# Substitutions in a minibinder against a Shewanella GFA family protein

An isoleucine on a strand marks the site studied here, a nonpolar spot flanked by polar side chains and a cysteine-bearing loop. The target was a GFA family protein from an unclassified Shewanella, and the binder was a helical miniprotein of 63 residues.

Target sequence: MHQGSCLCGKIIFQIESEPVAVSNCHCNMCQKQHGAAFATYARFKRSQVNYLSGEDKLAVYQSSDNVQRKFCAGCGANIEWGYCSGEYAIWVAMALGLFDTKLVPETVKELHKDTQVSWWKSASEIT

Starting binder: GVSDELIEQVERYLEENYPEVARLLKKSEVKRHYLRIIARAVVEGDDPEKYIKIIKSLLEAQA

In silico complex, binder last:
Amino acid sequence: MHQGSCLCGKIIFQIESEPVAVSNCHCNMCQKQHGAAFATYARFKRSQVNYLSGEDKLAVYQSSDNVQRKFCAGCGANIEWGYCSGEYAIWVAMALGLFDTKLVPETVKELHKDTQVSWWKSASEIT
Amino acid sequence: GVSDELIEQVERYLEENYPEVARLLKKSEVKRHYLRIIARAVVEGDDPEKYIKIIKSLLEAQA
């Protein structure tokens, strides 16, 4: 059982399952959307995500023809990334920083490292 | 906005009026975040009782 909330608390959710994957996405869109070196997402089946409050407060940015990025209209916290149609629309990626319960993935995949920023390095890369 | 003083007032209010929530909050690693959610509801004229009930449910599931 995992639980999360946005910064202002209008959006609150819980998820019965463990994530099927956790990834750091270094693409330019994630850098711009999050104001960060990368965005960390945990992927779940959409059917497992239960909004306890504030689903109607989700604002949507259509970042491509088939990708929606959802954020809190009140505080701007990034909530969801997902496909809006097709076979992958059953999945949703939740921003890992939202979680109020401990979520410790065994592995984290690195996506789009070819566009990673020059001003951040992992601890292993510093030494 | 939500001041530190308001957060402290919310905590005292919970101790007096919702003692079961206050007890569960003492064990939570995100206690201040949950207090801030309730305080935000107060400041914005949202329903703080709604958030107290949701937070109680979340804390019980964490226990």
């Amino acid at each position: 059982m995992h639980q999360g909330s946005c910064l202002c608390g209008k959006i609150i959710f819980q998820i019965e399952s463990e994530p099927v994957a956790v990834s750091n996405c270094h693409c330019n869109m994630c850098q711009k959307q999050h104001g960060a070196a990368f965005a960390t997402y945990a992927r779940f089946k959409r059917s497992q995500v239960n909004y306890l409050s504030g689903e109607d407060k989700l604002a949507v940015y259509q970042s491509s023809d088939n990708v929606q990025r959802k954020f809190c209209a009140g505080c701007g916290a990034n909530i969801e990334w997902g496909y809006c149609s097709g076979e992958y629309a059953i999945w949703v990626a939740m921003a890992l920083g939202l979680f109020d319960t401990k979520l410790v993935p065994e592995t984290v995949k690195e996506l789009h490292k070819d566009t990673q920023v020059s001003w951040w390095k992992s601890a292993s890369e510093i030494t | 906005g939500v001041s530190d003083e308001l957060i402290e007032q919310v905590e005292r209010y919970l101790e007096e009026n919702y003692p079961e929530v206050a007890r569960l909050l003492k064990k939570s690693e995100v206690k201040r975040h949950y207090l801030r959610i309730i305080a935000r509801a107060v400041v914005e004229g949202d329903d703080p009782e709604k958030y107290i009930k949701i937070i109680k449910s979340l804390l019980e599931a964490q226990a």

All structures and outcomes were computed, by comparing predicted interfaces, and none was measured. Initially, binder helix 3 and the loop before it lay along target S5 through K10 and near target D100 and K102. Helix 4 covered target Q3, I12, L52, S53 and T101. Each variant was made from, and compared with, the best design so far.

## 1. E29->R and L58->V

Variant E29->R, L58->V behaved in the model as a binder about equivalent to the start, and was not kept. Loop position 29 traded a salt bridge with target K102 for a hydrogen bond to the backbone of target F99. In helix 4, valine preserved leucine's packing and backbone hydrogen bond with target Q3. The salt bridge appeared replaceable.

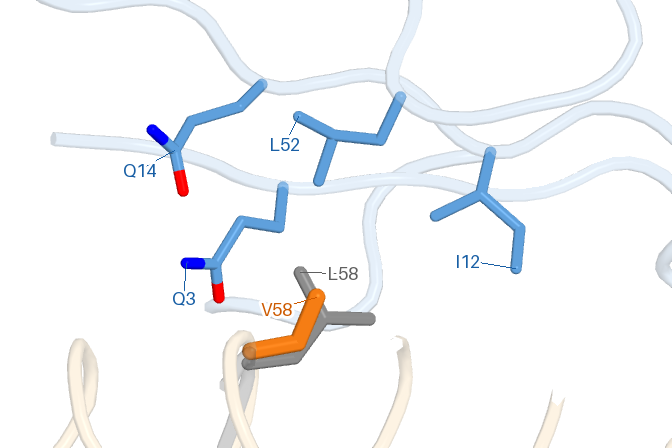
L58->V near target Q3, I12, Q14 and L52, with the old side chain gray, the new one orange and target residues blue. Dashes in these pictures mark polar contacts in a single prediction; the discussion ignores those that don't recur across predictions.

## 2. I37->W and Y51->E

I37->W with Y51->E left a far weaker predicted binder, which the model could not place reliably. I37 in helix 3 had rested on target G9, and Y51 in helix 4 on target I12. Tryptophan may have been too bulky, or glutamate's charge unsuited to a nonpolar neighbor.

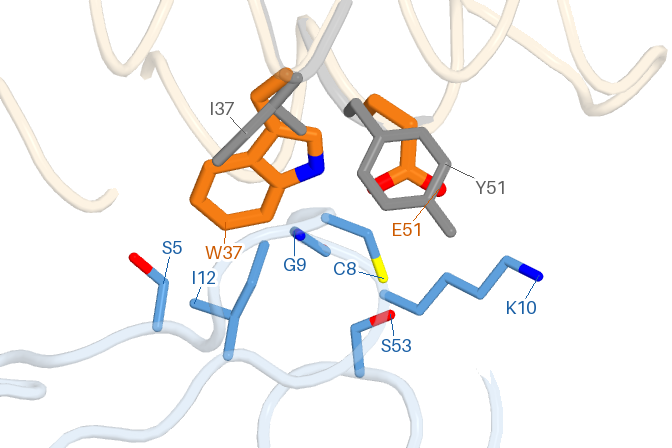
I37->W and Y51->E laid onto the earlier pose, near target G9, K10 and I12.

## 3. R23->K and Q62->L

In silico, R23->K with Q62->L raised affinity, and both were carried forward. Position 23, in helix 2, made no lasting target contact in either form. At the end of helix 4, L62 gave up glutamine's hydrogen bond to target Q3 and packed against both Q3 and target T101, while binder L58 gained contact with target L52. Better nonpolar packing was a plausible explanation, although neither substitution was tested alone.

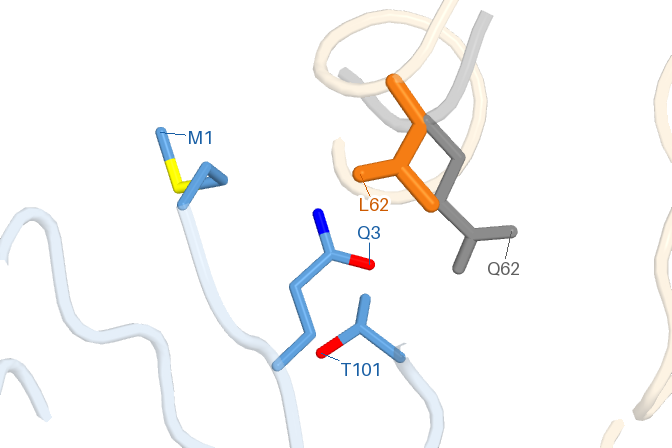
Q62->L beside target M1, Q3 and T101.

## 4. Y34->H and K50->Q

Y34->H with K50->Q: a much worse binder, by prediction. Y34 in helix 3 had leaned on target D100, and K50 in helix 4 had hydrogen-bonded to target S53. Both replacements only grazed those partners, perhaps because they were shorter.

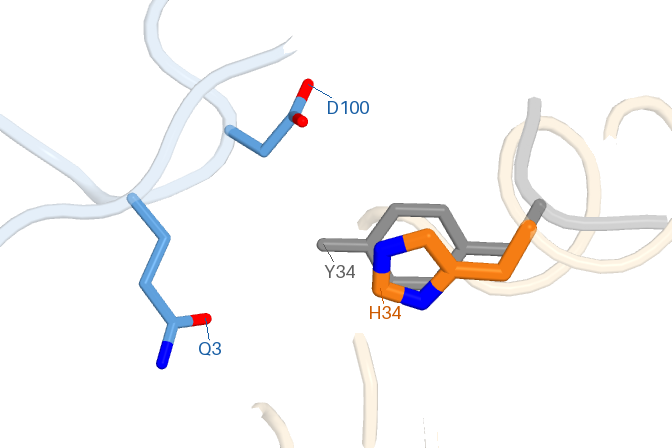
Y34->H beside target Q3 and D100.

## 5. Y51->A and I54->S

Variant Y51->A, I54->S was modelled as a severely compromised binder, with no dependable placement. Both original side chains had covered target I12, and I54 had also met target L52. Shrinking them probably removed much of helix 4's hydrophobic grip.

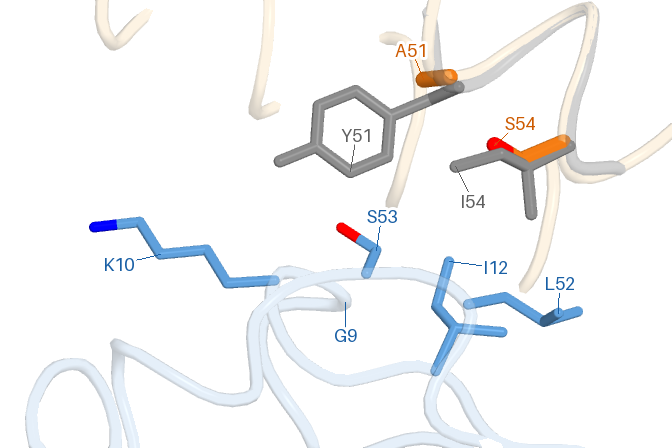
Y51->A and I54->S laid onto the earlier pose, near target I12, L52 and S53.

## 6. L58->I and L62->A

L58->I with L62->A was expected to leave the binder much weaker. I58 still touched target Q3 and L52 but lost target I12 and the backbone hydrogen bond to Q3. A62 no longer reached target Q3 or T101. Since valine, also branched near the backbone, had been tolerated at 58 in variant 1, the truncation at 62 was the likelier cause.

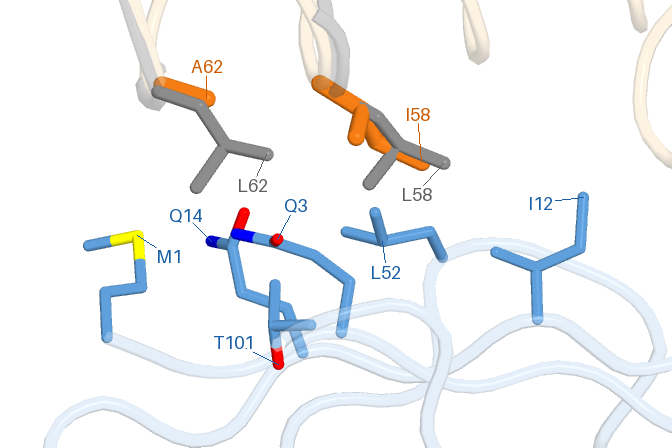
L58->I and L62->A among target Q3, I12, L52 and T101.

## 7. E44->D and A61->S

In silico, E44->D with A61->S lowered affinity. E44 in helix 3 had formed a salt bridge with target K10, which aspartate, one carbon shorter, scarcely reached. In helix 4, S61 hydrogen-bonded to target Q3, which alanine had only brushed. That new bond apparently did not offset the lost charge pair.

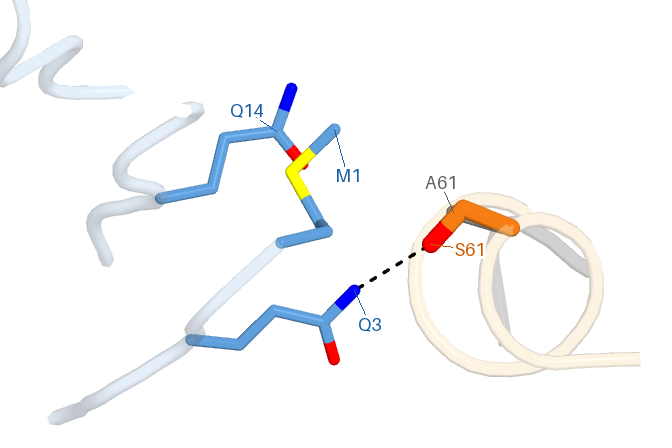
A61->S near target M1, Q3 and Q14.

## 8. V30->A and E44->S

V30->A with E44->S: a far worse binder in the prediction. Loop residue 30 still packed on target D100, but S44 lost touch with target K10. New contacts from binder R40 to target C8 and binder L62 to target M1 did not rescue the variant. Suspicion again fell on the missing salt bridge.

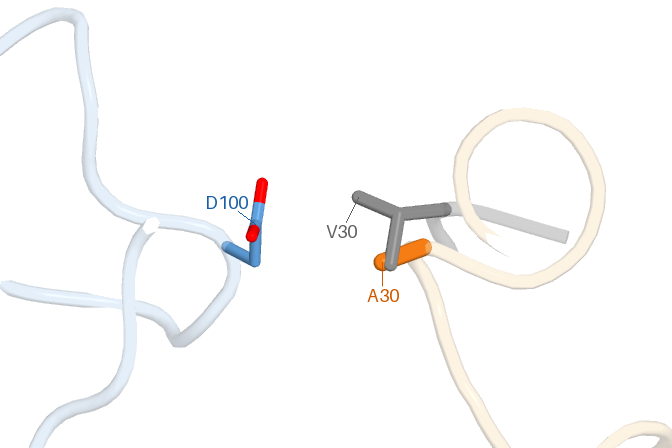
V30->A beside target D100.

## 9. R40->M and E44->M

Variant R40->M, E44->M behaved computationally as a badly compromised binder, and its position on the target was uncertain. R40 in helix 3 had hydrogen-bonded to the backbone of target C8 and packed on target K10 despite their like charges. Methionines could supply neither that hydrogen bond nor E44's salt bridge, which probably made them a poor match for this polar loop.

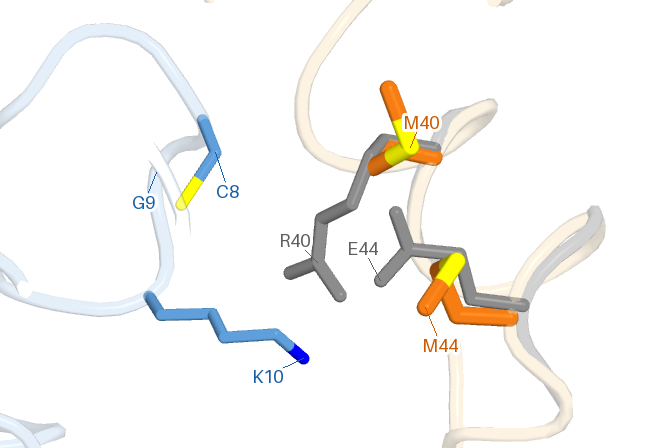
R40->M and E44->M near target C8, G9 and K10.

## 10. V30->A and I54->L

V30->A with I54->L left a weaker predicted binder. A30 again kept its contact with target D100, whereas L54 only skimmed target I12, L52 and S53. Leucine matches isoleucine in size but branches farther out, so shape seemed to matter at 54, though a cost from A30 could not be excluded.

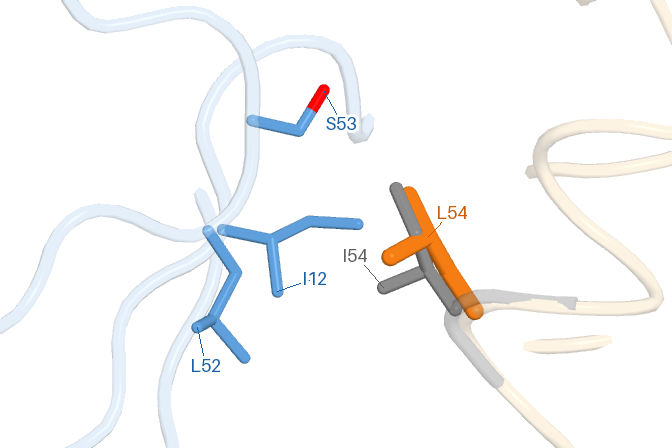
I54->L beside target I12, L52 and S53.

## 11. H33->R and L58->M

In silico, H33->R with L58->M increased affinity, and this became the best design so far. In helix 3, H33 had hydrogen-bonded to target S5 and packed on target L7. R33 kept the S5 bond, added bonds to the backbone of target C6 and L7, and formed a salt bridge with target D100. Its long, charged side chain seemed well suited to spanning the two loops.

M58 retained leucine's contacts with target Q3, I12 and L52. Elsewhere, binder V30 reached target T101, binder Y34 hydrogen-bonded to target Q3, and binder L62 met target M1. The contacts pointed toward arginine without isolating its effect.

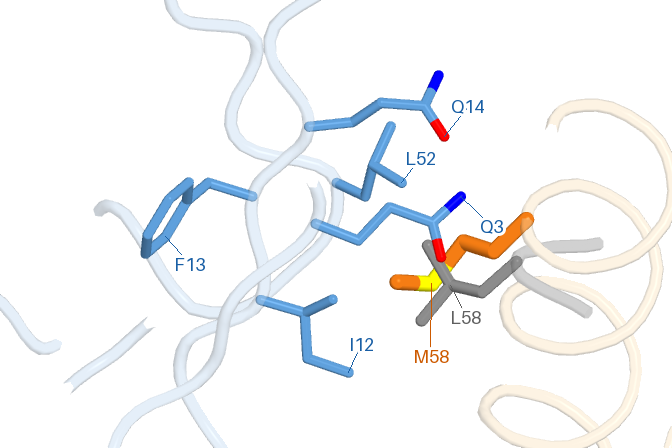
L58->M among target Q3, I12, Q14 and L52.

## 12. R33->H and L62->Q

R33->H with L62->Q: a worse binder, as modelled. These reversions removed arginine's backbone bonds and its salt bridge with target D100, along with leucine's contact with target M1. Q62 regained its hydrogen bond to target Q3, while binder M58 slipped off target L52. The result supported R33 and L62 as a pair.

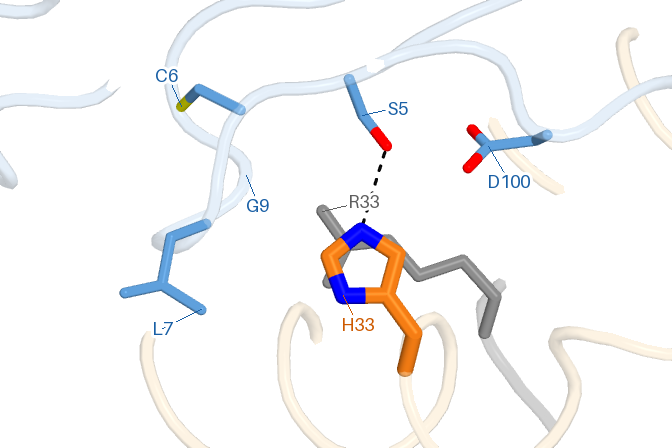
R33->H near target S5, C6, L7 and D100.

## 13. I37->Y and A61->Y

Variant I37->Y, A61->Y was predicted to be a heavily compromised binder. Y61 touched target M1, as alanine had. Y37 made more contacts than isoleucine, including hydrogen bonds to target S5 and the C6 backbone, but binder R33 lost those same bonds. As with tryptophan, a large ring at 37 may have caused crowding, here at a neighbor's expense.

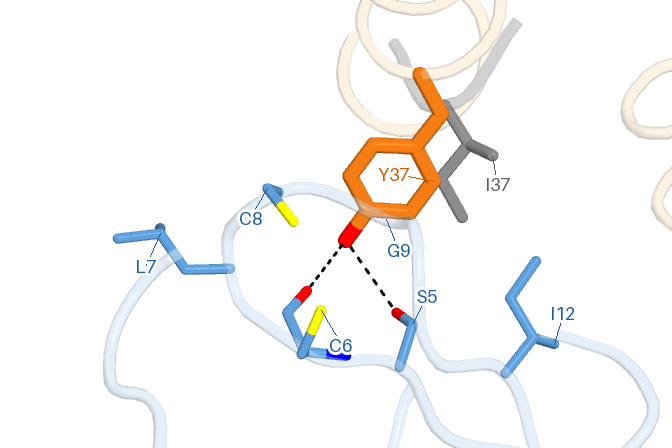
I37->Y against target S5, C6, C8 and G9.

## 14. E29->D and Y34->Q

E29->D with Y34->Q left the binder far weaker in the model. D29 formed a salt bridge with target K102, where glutamate had by then merely packed. Q34 lost tyrosine's hydrogen bond to target Q3 and hardly touched target D100, and binder V30 and R33 also stopped packing on D100. The tyrosine ring may have organized this whole patch.

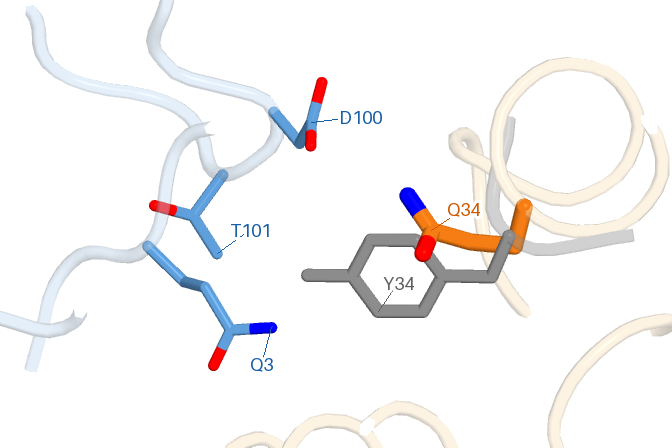
Y34->Q near target Q3, D100 and T101.

## 15. E29->D and Y51->F

In silico, E29->D with Y51->F barely altered affinity, and neither was kept. D29 made no lasting contact, while F51 packed on target I12 as tyrosine had, suggesting that the hydroxyl was dispensable. Binder I37 lost target G9 and binder K50 lost its bond to target S53, with little net effect. Tolerance of D29 here implicated Y34->Q in the previous variant.

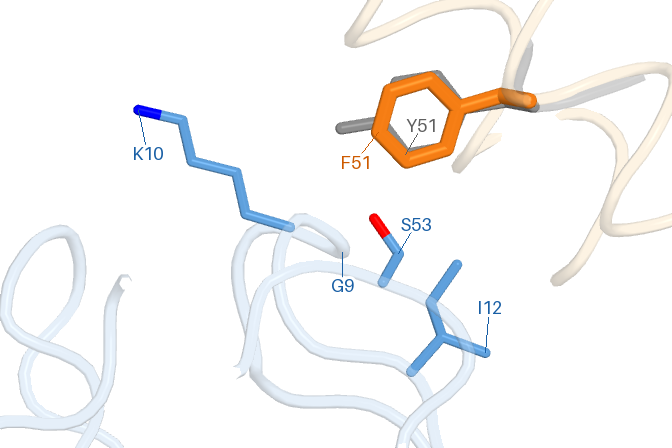
Y51->F near target G9, K10, I12 and S53.

## 16. Y34->R and L62->Q

Y34->R with L62->Q: a much worse predicted binder. R34 kept the hydrogen bond to target Q3, but neither it nor binder R33 packed on target D100. Q62 lost target M1 and T101. A hydrogen bond alone seemed no substitute for the ring, though the change at 62 may have shared the cost.

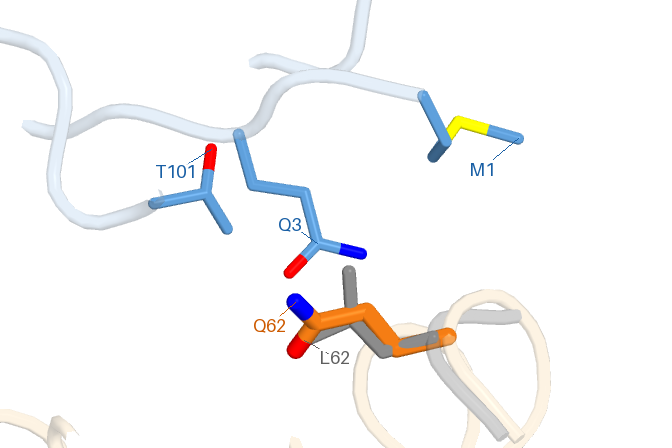
L62->Q beside target M1, Q3 and T101.

## 17. R12->K and K31->R

Variant R12->K, K31->R behaved as an improved binder in the prediction, and both substitutions were kept. Neither binder position, in helices 1 and 3 respectively, made a lasting target contact before or after. The contacts did not explain the gain.

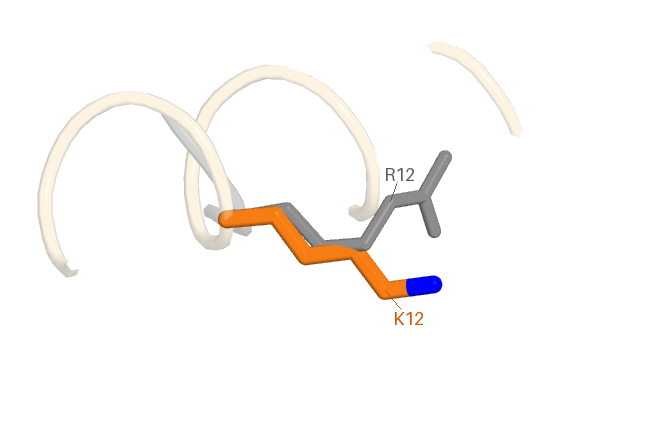
R12->K on the binder, with no target residue close enough to be drawn.

## The best design

Variant 17 was the best overall, with a confidently modelled interface and much stronger predicted binding than the start. It carried R12->K, R23->K, K31->R, H33->R, L58->M and Q62->L.

Final binder: GVSDELIEQVEKYLEENYPEVAKLLKKSEVRRRYLRIIARAVVEGDDPEKYIKIIKSMLEALA

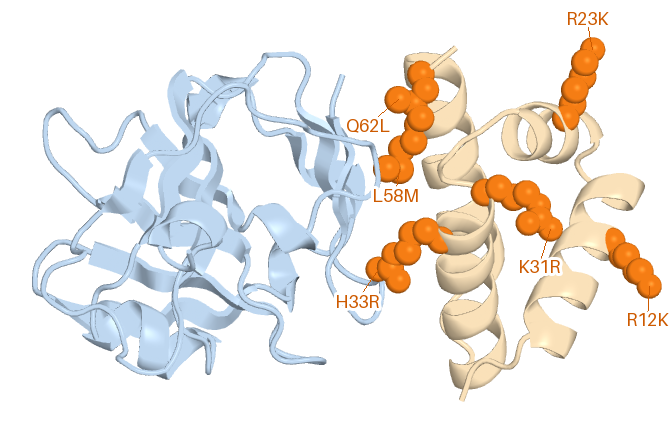
The final complex, with the target pale blue, the binder pale orange and side chains that differ from the start as orange spheres.

## What the predictions favored

Along helix 4, the predictions favored nonpolar cover for target I12 and L52: an aromatic ring at binder 51, isoleucine at 54, and methionine or leucine at 58. Leucine at 62 extended that cover to target M1, Q3 and T101.

Along helix 3, they favored side chains long enough to reach polar partners: R33 for target S5, D100 and the C6 and L7 backbone, R40 for the target C8 backbone, and E44 for target K10. Y34 linked target Q3 and D100, and compact I37 fitted over target G9. Position 29 was permissive.

Variants fared worse when they replaced Y34, put a large ring at 37, removed the ring at 51, reshaped 54, shortened or neutralized 44, or gave up leucine at 62. Because substitutions always came in pairs, these preferences remained inferences.